Q: A phenylalanine sits on a loop of our target, a DUF1854 domain-containing protein from the PVC group, facing a 66-residue minibinder.

Target sequence: MSTKTDAASLDFELFRREDGRLVMRRDENGKLTEVPLRIACCFPWSLREEFISLRDDKGRELALVEKLSQLKPDTRQLVEEELNSAFFVPRIRELLSIERQAELFLWRVETDSGPRSFLTGHDEHPRTLPNGRILIKDVSNDLYLIENPKELSAKSWKLLWAYLD

Starting binder: PPRVPVVDREDLRYLARNFPDGPRILRRLLASAAAAAGSPAPDSRVRVGGGEIDEDVIELFFEVAR

Computed backbone of the complex, before any changes:
């Protein structure tokens, strides 16, 4: 009885090949096939653990994992490791200053990769994501993330408060 | 509790730029949310920022975003 009709029912296995590629192995008509994967979160800002797309090198979706919790632990670990290496933005740890410069705002911040300065405009405000993180987009369309806003210093919060949407 | 899924506009921009089948994926999100709410009626919307996108404008949004 086939009660599992969704491709996300996970009838495949994943393993790490010797060249470092993540590979999907599955049985097709009694023949094992192995396809190198490219994986991506479809909603990386709002739904980090849902709708993970497993694709071949041509961009065709081989499976869509609706929730990471549906994967066996070893498979989940492989997927999480691949996602962590694929998506990176600077994480702001401290706001040092925000100064108006004509029609723009100059931000000076400390990030996990060192100090950064960037400009924002009036048309894009810092905003709280559904998961509580704060996203900031500069005039060059570069993104910055405040991972844990509740852990910001009082100084940082006083600076940030005026600019939150 | 909100039965409408909530995503950021940067998620939709990313989806549009990197996934040729983005509309299908967004509809999959809506179907999952409807199933979790126990609603068979397809009155599907997604909340983006302070607004909502109806299912009937999803294709147009992705055409503009590409």
């Amino acid at each position: 009885m086939s009660t599992k009709t969704d491709a996300a029912s996970l009838d495949f296995e994943l393993f790490r090949r010797e060249d470092g590629r993540l590979v999907m192995r599955r049985d097709e008509n009694g023949k094992l096939t192995e396809v190198p994967l490219r994986i991506a979160c479809c909603f990386p800002w709002s739904l980090r653990e849902e709708f993970i797309s497993l694709r071949d090198d041509k961009g065709r979706e081989l499976a869509l994992v609706e929730k990471l919790s549906q994967l066996k632990p070893d498979t989940r670990q492989l997927v999480e490791e691949e996602l962590n290496s694929a998506f990176f933005v600077p994480r702001i740890r401290e706001l040092l200053s925000i100064e108006r410069q004509a029609e723009l705002f100059l931000w000076r911040v400390e990030t996990d990769s060192g100090p950064r300065s960037f400009l924002t405009g009036h048309d894009e405000h810092p905003r709280t994501l559904p998961n509580g993180r704060i996203l900031i987009k500069d005039v060059s369309n570069d993104l910055y993330l405040i991972e844990n806003p509740k852990e910001l210093s009082a100084k940082s919060w006083k600076l940030l408060w005026a600019y939150l949407d | 509790p909100p039965r409408v899924p909530v995503v950021d506009r940067e998620d939709l921009r990313y989806l549009a730029r990197n996934f040729p089948d983005g509309p299908r994926i967004l509809r999959r999100l809506l179907a999952s949310a409807a199933a979790a709410a126990g609603s068979p009626a397809p009155d599907s919307r997604v909340r983006v920022g302070g607004g909502e996108i109806d299912e009937d404008v999803i294709e147009l949004f992705f055409e503009v975003a590409r």

What surrounds that phenylalanine?

A: It is the target's Phe43, ringed by binder Val7, Asp11, Leu15, Ile25, Leu26 and Leu29. All structures and binding changes here are computed, with no measurement to confirm them. Each step makes replacements in the best binder so far, the parent sequence.

Q: Take valine 6 to isoleucine, valine 7 to isoleucine and isoleucine 58 to valine. Val6 touches target Pro130, Val7 target Phe43 and Ser46, and Ile58 nothing consistently. Is this neutral for binding?

A: Yes, it is predicted neutral, and the parent sequence stays. Ile6 keeps Pro130, while Ile7 meets target Phe43 and Leu47. Slightly larger hydrophobic side chains apparently fit.

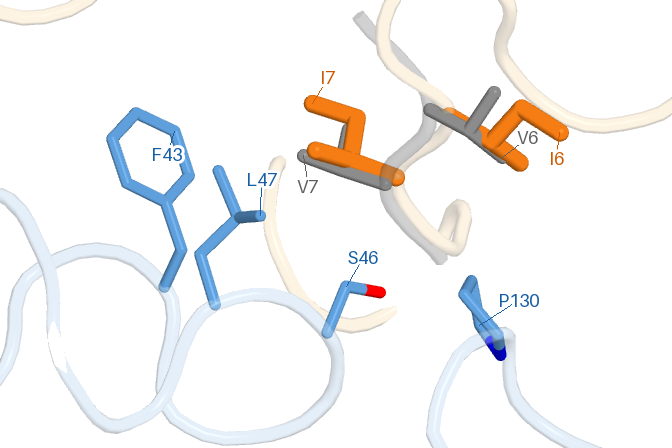
Binder valines 6 and 7 to isoleucine, with old side chains gray, new ones orange, and target Phe43, Ser46, Leu47 and Pro130 blue. Only one of the repeated predictions is pictured each time, with dashes for its possible hydrogen bonds; a bond that most other predictions lack is treated as absent in the text.

Q: Imagine aspartate 11 to glutamate, tyrosine 14 to phenylalanine and leucine 29 to phenylalanine. Asp11 hydrogen-bonds to target Trp45 and Ser46, Tyr14 touches target Pro44 and Phe87, and Leu29 target Phe43, Leu47 and Phe51. How would affinity compare?

A: It is predicted to be far lower, with no reliable placement of the binder. Longer glutamate may spoil Asp11's hydrogen bonds, but no replacement is isolated.

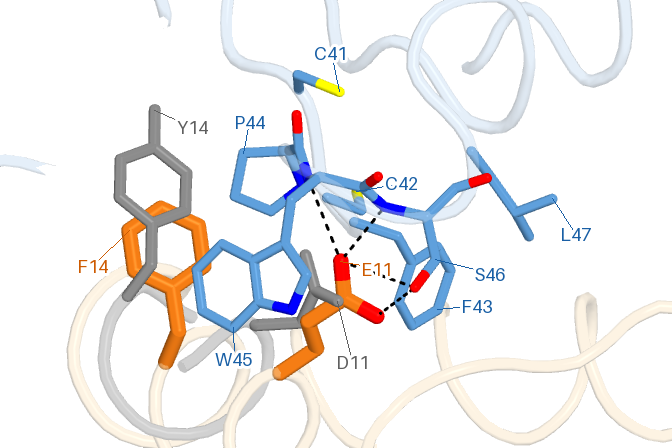
Aspartate 11 to glutamate and tyrosine 14 to phenylalanine, near target Pro44, Trp45 and Ser46.

Q: Would valine 7 to leucine alone, where Val7 meets target Phe43 and Ser46, be a gain or a loss?

A: A large predicted loss. Leu7 touches target Phe43 and Leu47 just as isoleucine does, so those contacts don't explain it. Binder Arg9 loses its salt bridge to target Glu124, which may contribute.

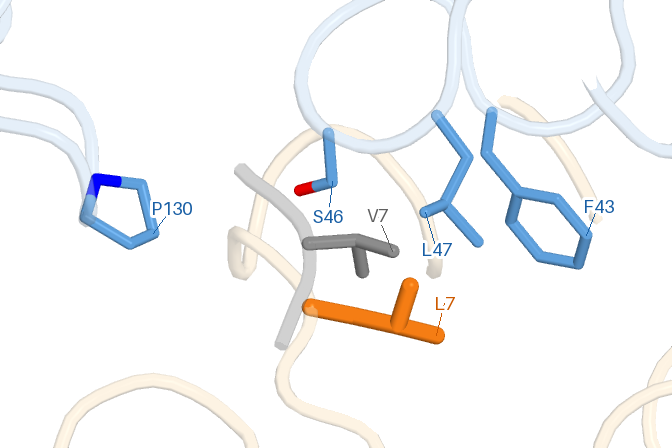
Valine 7 to leucine, near target Phe43, Ser46 and Leu47.

Q: Is it neutral to change aspartate 11 to methionine, tyrosine 14 to valine and leucine 15 to arginine? All three rest on the target's Phe43 loop, Leu15 against Cys42 and Phe43.

A: No, it is computed to be very detrimental, and the binding arrangement becomes uncertain. Losing aspartate's hydrogen bonds and pushing a charge into a hydrophobic patch are both plausible causes.

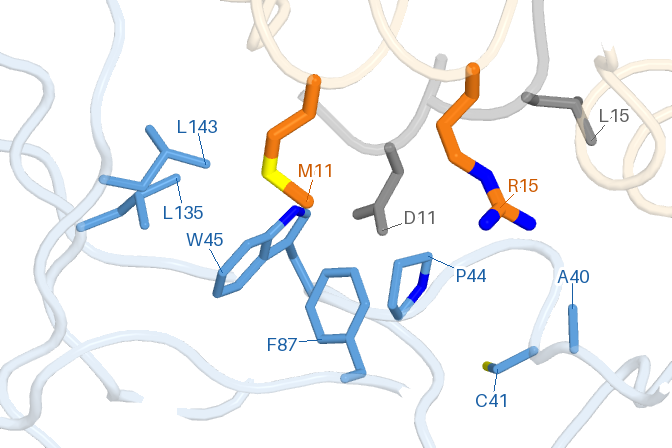
Aspartate 11 to methionine and leucine 15 to arginine, overlaid on the parent's pose near target Pro44 and Trp45.

Q: Picture tyrosine 14 to arginine, arginine 28 to histidine and leucine 29 to glutamine. Tyr14 and Leu29 lie against that same loop, and Arg28 forms salt bridges with target Asp6 and Glu66. What happens to affinity?

A: Predicted affinity falls sharply. Arg14 keeps only target Pro44, His28 hydrogen-bonds to Glu66, and Gln29 retains leucine's neighbours. The lost salt bridges, or an amide among hydrophobic residues, could be responsible.

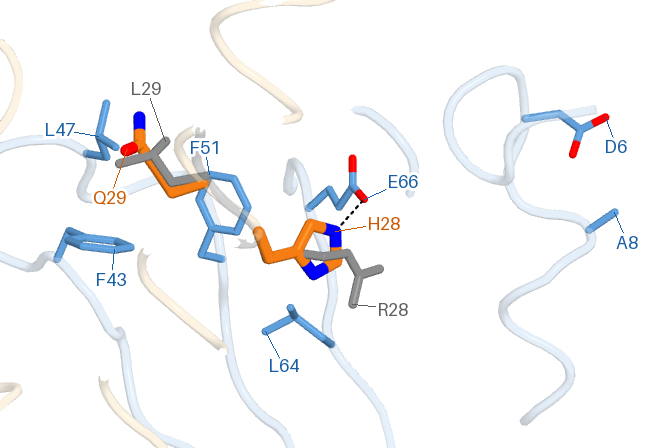
Arginine 28 to histidine and leucine 29 to glutamine, near target Phe43, Phe51 and Glu66.

Q: Would arginine 28 to tyrosine alone, at those bridges to target Asp6 and Glu66, help or hurt?

A: It is predicted to hurt greatly. Tyr28 hydrogen-bonds to the target backbone at Asp6 and Ala8 and leans on its Phe51 and Leu64, but this seemingly cannot replace a positive charge beside acidic residues.

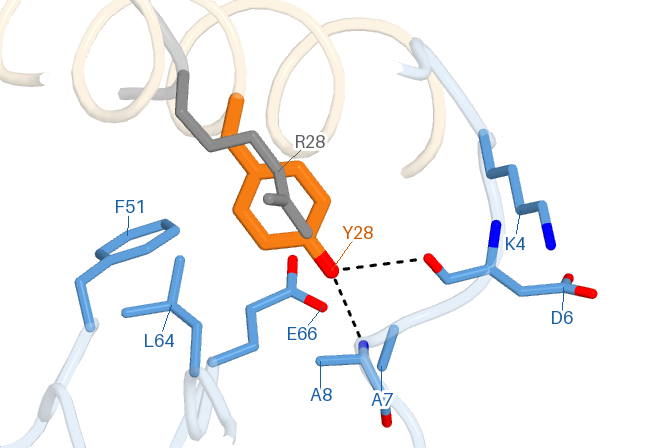
Arginine 28 to tyrosine, near target Asp6, Ala8 and Glu66.

Q: Is tyrosine 14 to threonine neutral, given the ring's contacts with target Pro44 and Phe87?

A: Yes, predicted binding is about the same, and the parent sequence stays. Thr14 keeps Pro44 but loses Phe87, suggesting the ring is dispensable.

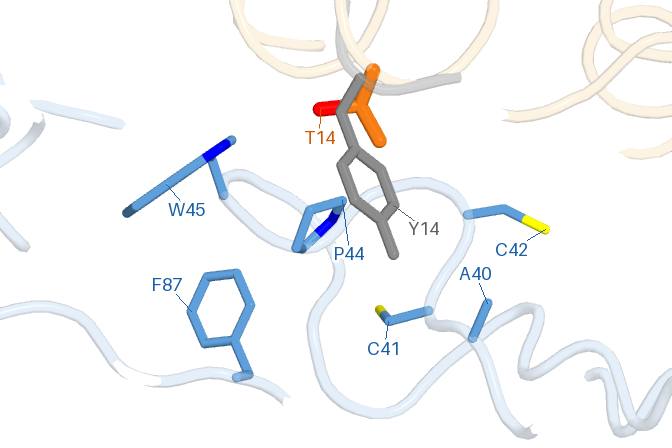
Tyrosine 14 to threonine, near target Pro44 and Phe87.

Q: Imagine valine 7 to leucine, tyrosine 14 to asparagine and phenylalanine 61 to threonine. Val7 touches target Phe43 and Ser46, Tyr14 target Pro44 and Phe87, and Phe61 has no lasting target contact. How would affinity compare?

A: It is predicted to be higher, and this becomes the parent sequence. Leu7 meets target Phe43 and Leu47, while Asn14 keeps Pro44 and hydrogen-bonds to the backbone of target Cys41 and Cys42. A short amide plausibly suits that backbone, but credit belongs to the combination, especially as Leu7 alone fares badly.

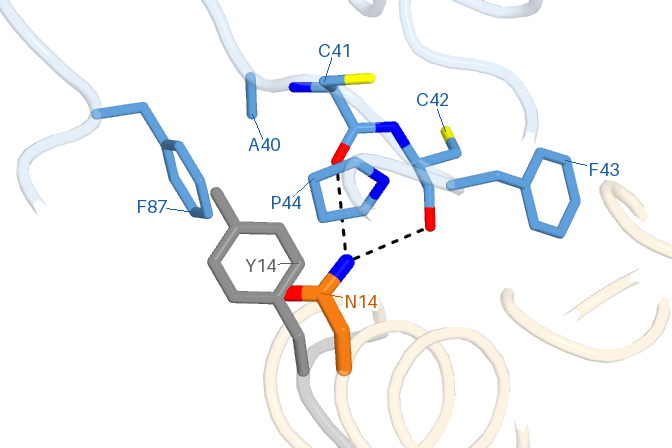
Tyrosine 14 to asparagine, near target Cys41, Cys42 and Pro44.

Q: Would leucine 7 to glutamate, glutamate 10 to alanine and leucine 29 to isoleucine be a gain or a loss? Both leucines touch target Phe43 and Leu47; Glu10 lies against target Trp45 and pairs with its Lys137.

A: A large predicted loss, with no dependable bound structure. Adding charge at a hydrophobic contact while removing a salt bridge is a likely problem.

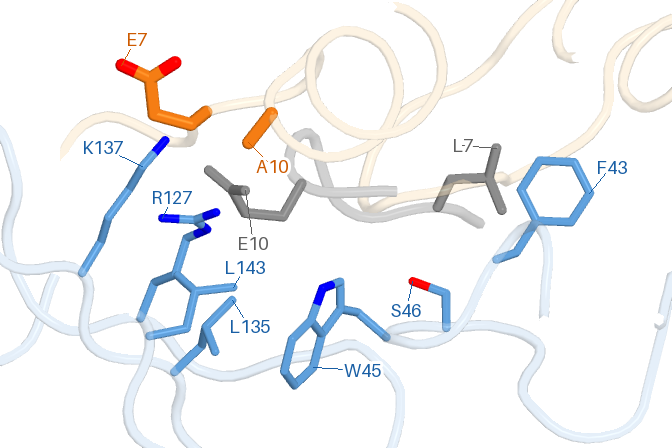
Leucine 7 to glutamate and glutamate 10 to alanine, overlaid on the parent's pose near target Phe43 and Lys137.

Q: Is aspartate 8 to methionine neutral? Asp8 pairs with target Arg127 and makes a backbone hydrogen bond to target Ser46.

A: No, it is modelled as strongly detrimental. Met8 trades those links for contact with target Trp45 and Leu135, and binder Arg9 loses its salt bridge too. Aspartate probably helps position this whole stretch.

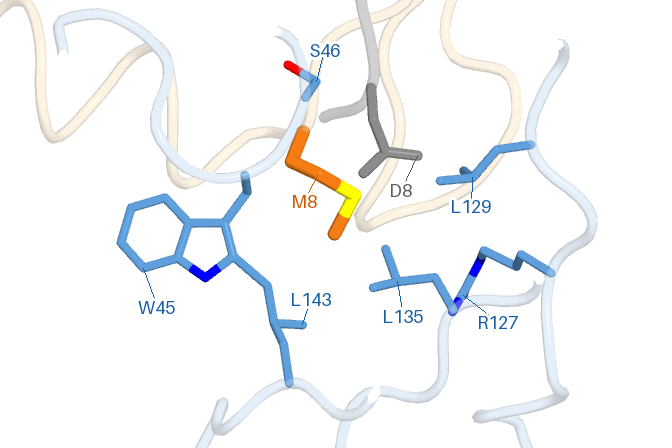
Aspartate 8 to methionine, near target Trp45, Ser46 and Arg127.

Q: Suppose the only difference is leucine 26 to phenylalanine. In this parent sequence, Leu26 has no consistent target contact. How does affinity compare?

A: Predicted affinity is higher, so the replacement is carried forward. Phe26 has no consistent target contact either, although binder Glu10 gains one with target Leu143. Direct contacts don't explain the gain; the ring might improve the binder's internal packing.

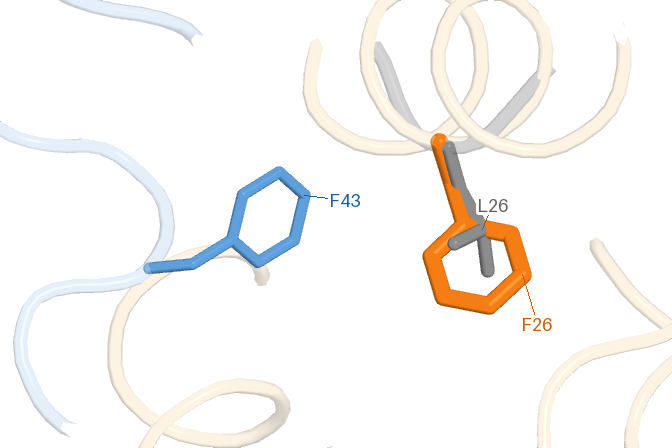
Leucine 26 to phenylalanine, with target Phe43.

Q: Would valine 6 to proline, serine 32 to arginine and aspartate 54 to asparagine help or hurt? Val6 rests on target Pro130, Ser32 grazes target Phe51 and Glu66, and Asp54 has no regular target partner.

A: They are predicted to hurt. Pro6 only brushes the target, while Arg32 forms a salt bridge with target Glu50 but approaches its positive Lys67. This step cannot separate the effects.

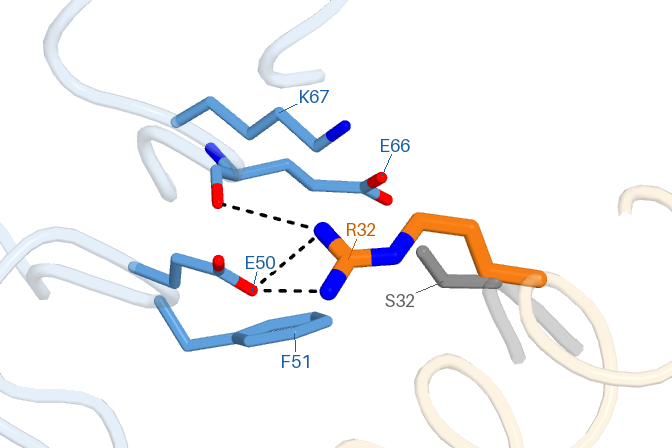
Serine 32 to arginine, near target Glu50, Phe51 and Lys67.

Q: Is serine 32 to arginine neutral by itself, replacing that light contact with target Phe51 and Glu66?

A: Yes, it is computed to be neutral, and is not kept. Arg32 pairs with target Glu50 and hydrogen-bonds to the Glu66 backbone, but repulsion from target Lys67 may cancel the benefit.

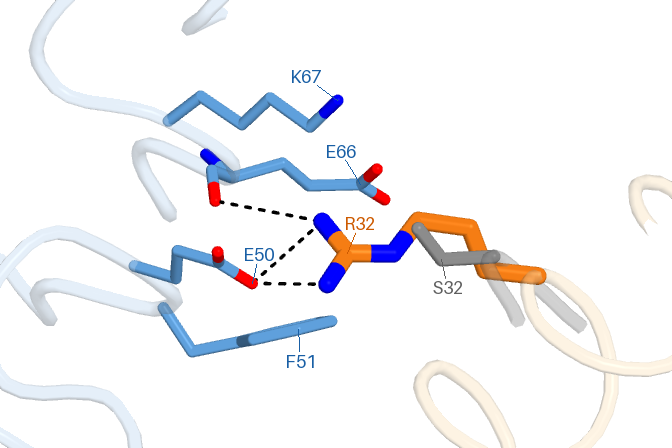
Serine 32 to arginine, near target Glu50, Glu66 and Lys67.

Q: Imagine arginine 9 to proline, proline 23 to alanine and serine 32 to arginine. Arg9 pairs with target Glu124, Pro23 lacks a stable target contact, and Ser32 only skims the surface. Where does affinity land?

A: Below the parent sequence, by prediction. Arg32 again reaches target Glu50, but Pro9 merely grazes target Arg127. The missing Glu124 bridge is a reasonable suspect, though not isolated.

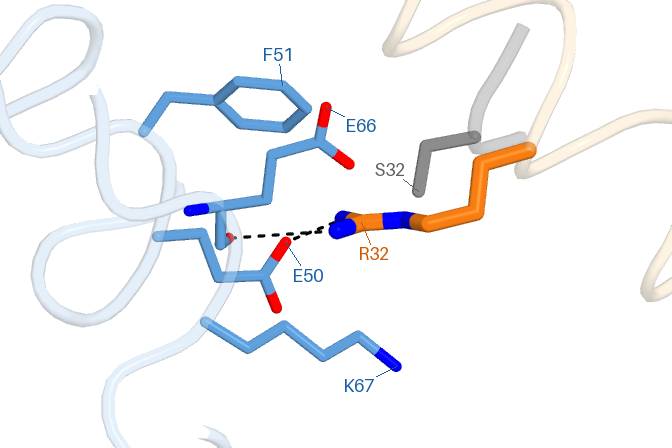
Serine 32 to arginine, beside target Glu50, Phe51 and Lys67.

Q: Would phenylalanine 26 to asparagine, arginine 28 to lysine and leucine 29 to lysine be a gain or a loss? Phe26 has no regular target partner, Arg28 pairs with target Glu66, and Leu29 meets target Phe43, Leu47 and Phe51.

A: A large predicted loss, leaving the binder's position unresolved. Lys29 would bring charge into a hydrophobic patch, and Asn26 might weaken the fold.

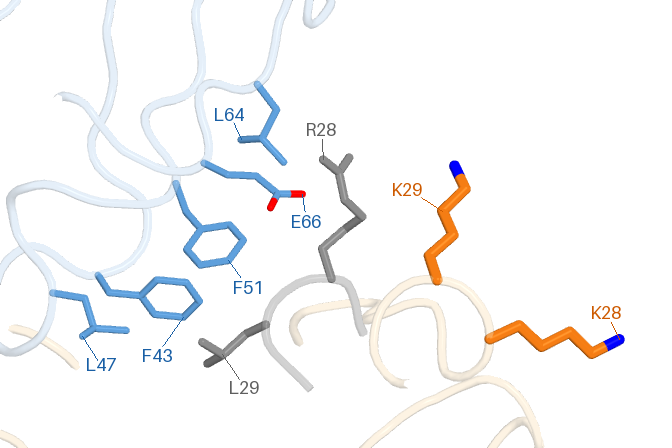
Arginine 28 and leucine 29 to lysine, overlaid on the parent's pose near target Phe43, Phe51 and Glu66.

Q: Is it neutral to change arginine 9 to glutamine, leucine 15 to isoleucine and isoleucine 25 to valine? Arg9 bridges to target Glu124, and the others touch target Cys42 and Phe43.

A: No, it is predicted to be very detrimental. Gln9 loses the bridge, while Ile15 and Val25 keep the same partners. Lost charge, a poorer hydrophobic fit or both could account for it.

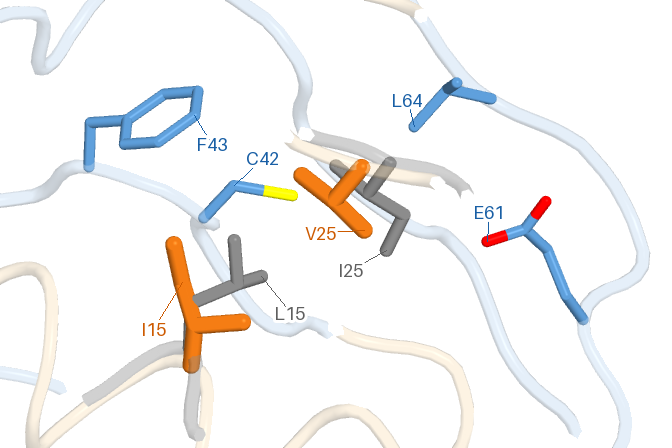
Leucine 15 to isoleucine and isoleucine 25 to valine, near target Cys42 and Phe43.

Q: Picture only valine 6 to proline, at the contact with target Pro130. How would affinity compare?

A: Predicted affinity is comparable, and the parent sequence stays. Pro6 makes little contact, but binder Pro5 now meets target Leu47 and Pro130, perhaps compensating. The earlier loss with Pro6, Arg32 and Asn54 therefore seems to come from Asn54 or the combination.

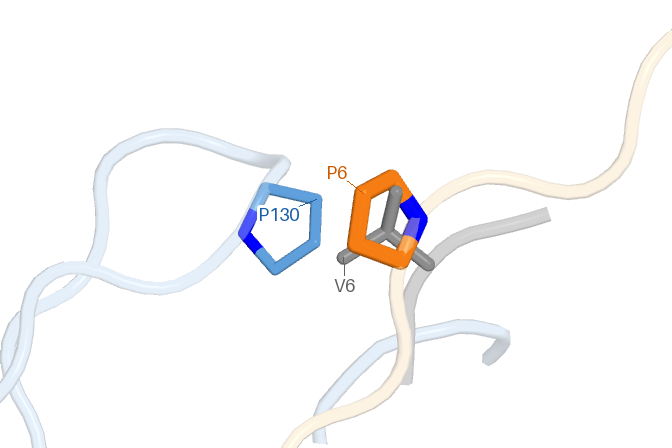
Valine 6 to proline, near target Pro130.

Q: Would leucine 30 to isoleucine, with no persistent target contact at Leu30, be a gain or a loss?

A: A predicted loss. Ile30 doesn't engage the target either, so contacts offer no explanation. Branching close to the backbone may suit the helix less well.

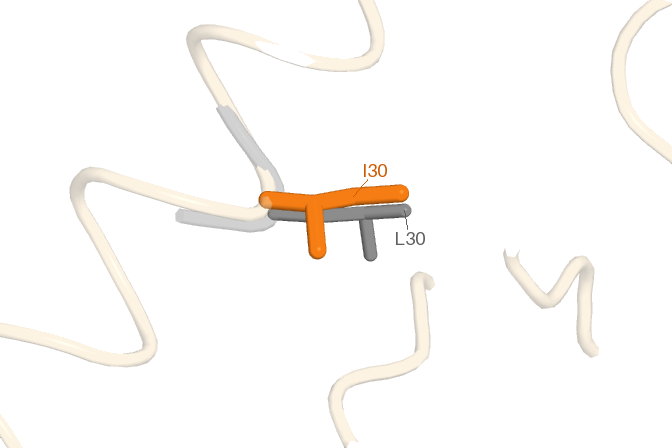
Leucine 30 to isoleucine, with no target residue close enough to draw.

Q: Which design comes out best overall?

A: The one with valine 7 to leucine, tyrosine 14 to asparagine, leucine 26 to phenylalanine and phenylalanine 61 to threonine. It is predicted to bind better than the start, with a confidently modelled interface.

Its sequence: PPRVPVLDREDLRNLARNFPDGPRIFRRLLASAAAAAGSPAPDSRVRVGGGEIDEDVIELTFEVAR

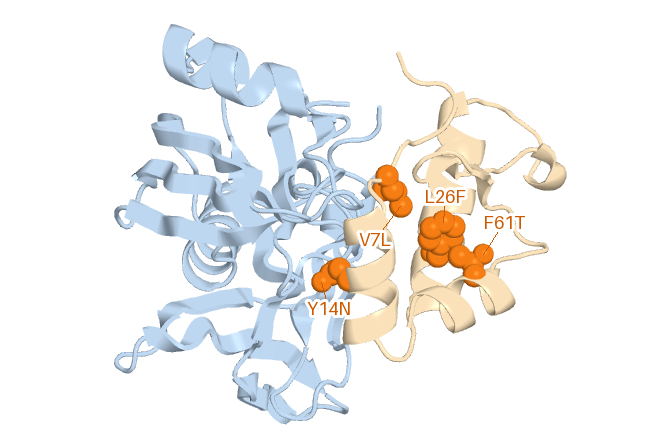
The final complex, with target pale blue, binder pale orange and side chains differing from the start as orange spheres.

Q: What does this target want from a binder?

A: The predictions favor hydrophobic side chains around target Phe43, supplied by binder Leu7, Leu15, Ile25 and Leu29. They also favor short polar side chains that hydrogen-bond to the neighbouring target backbone: binder Asp11 and, within its winning combination, Asn14.

Around that centre, they favor complementary charges: binder Asp8 and Glu10 facing target Arg127 and Lys137, binder Arg9 facing target Glu124, and binder Arg28 facing target Glu66. Binder Phe26 and Leu30 are preferred even without lasting target contact.

They argue against trading the salt bridges of Asp8 or Arg28 for uncharged bulk, and, on evidence from combined replacements only, against altering Asp11 or putting polar groups in the hydrophobic patch. Extra contacts need not improve predicted binding, as Arg32 shows, and context matters: Leu7 is unfavorable alone yet belongs to the best design.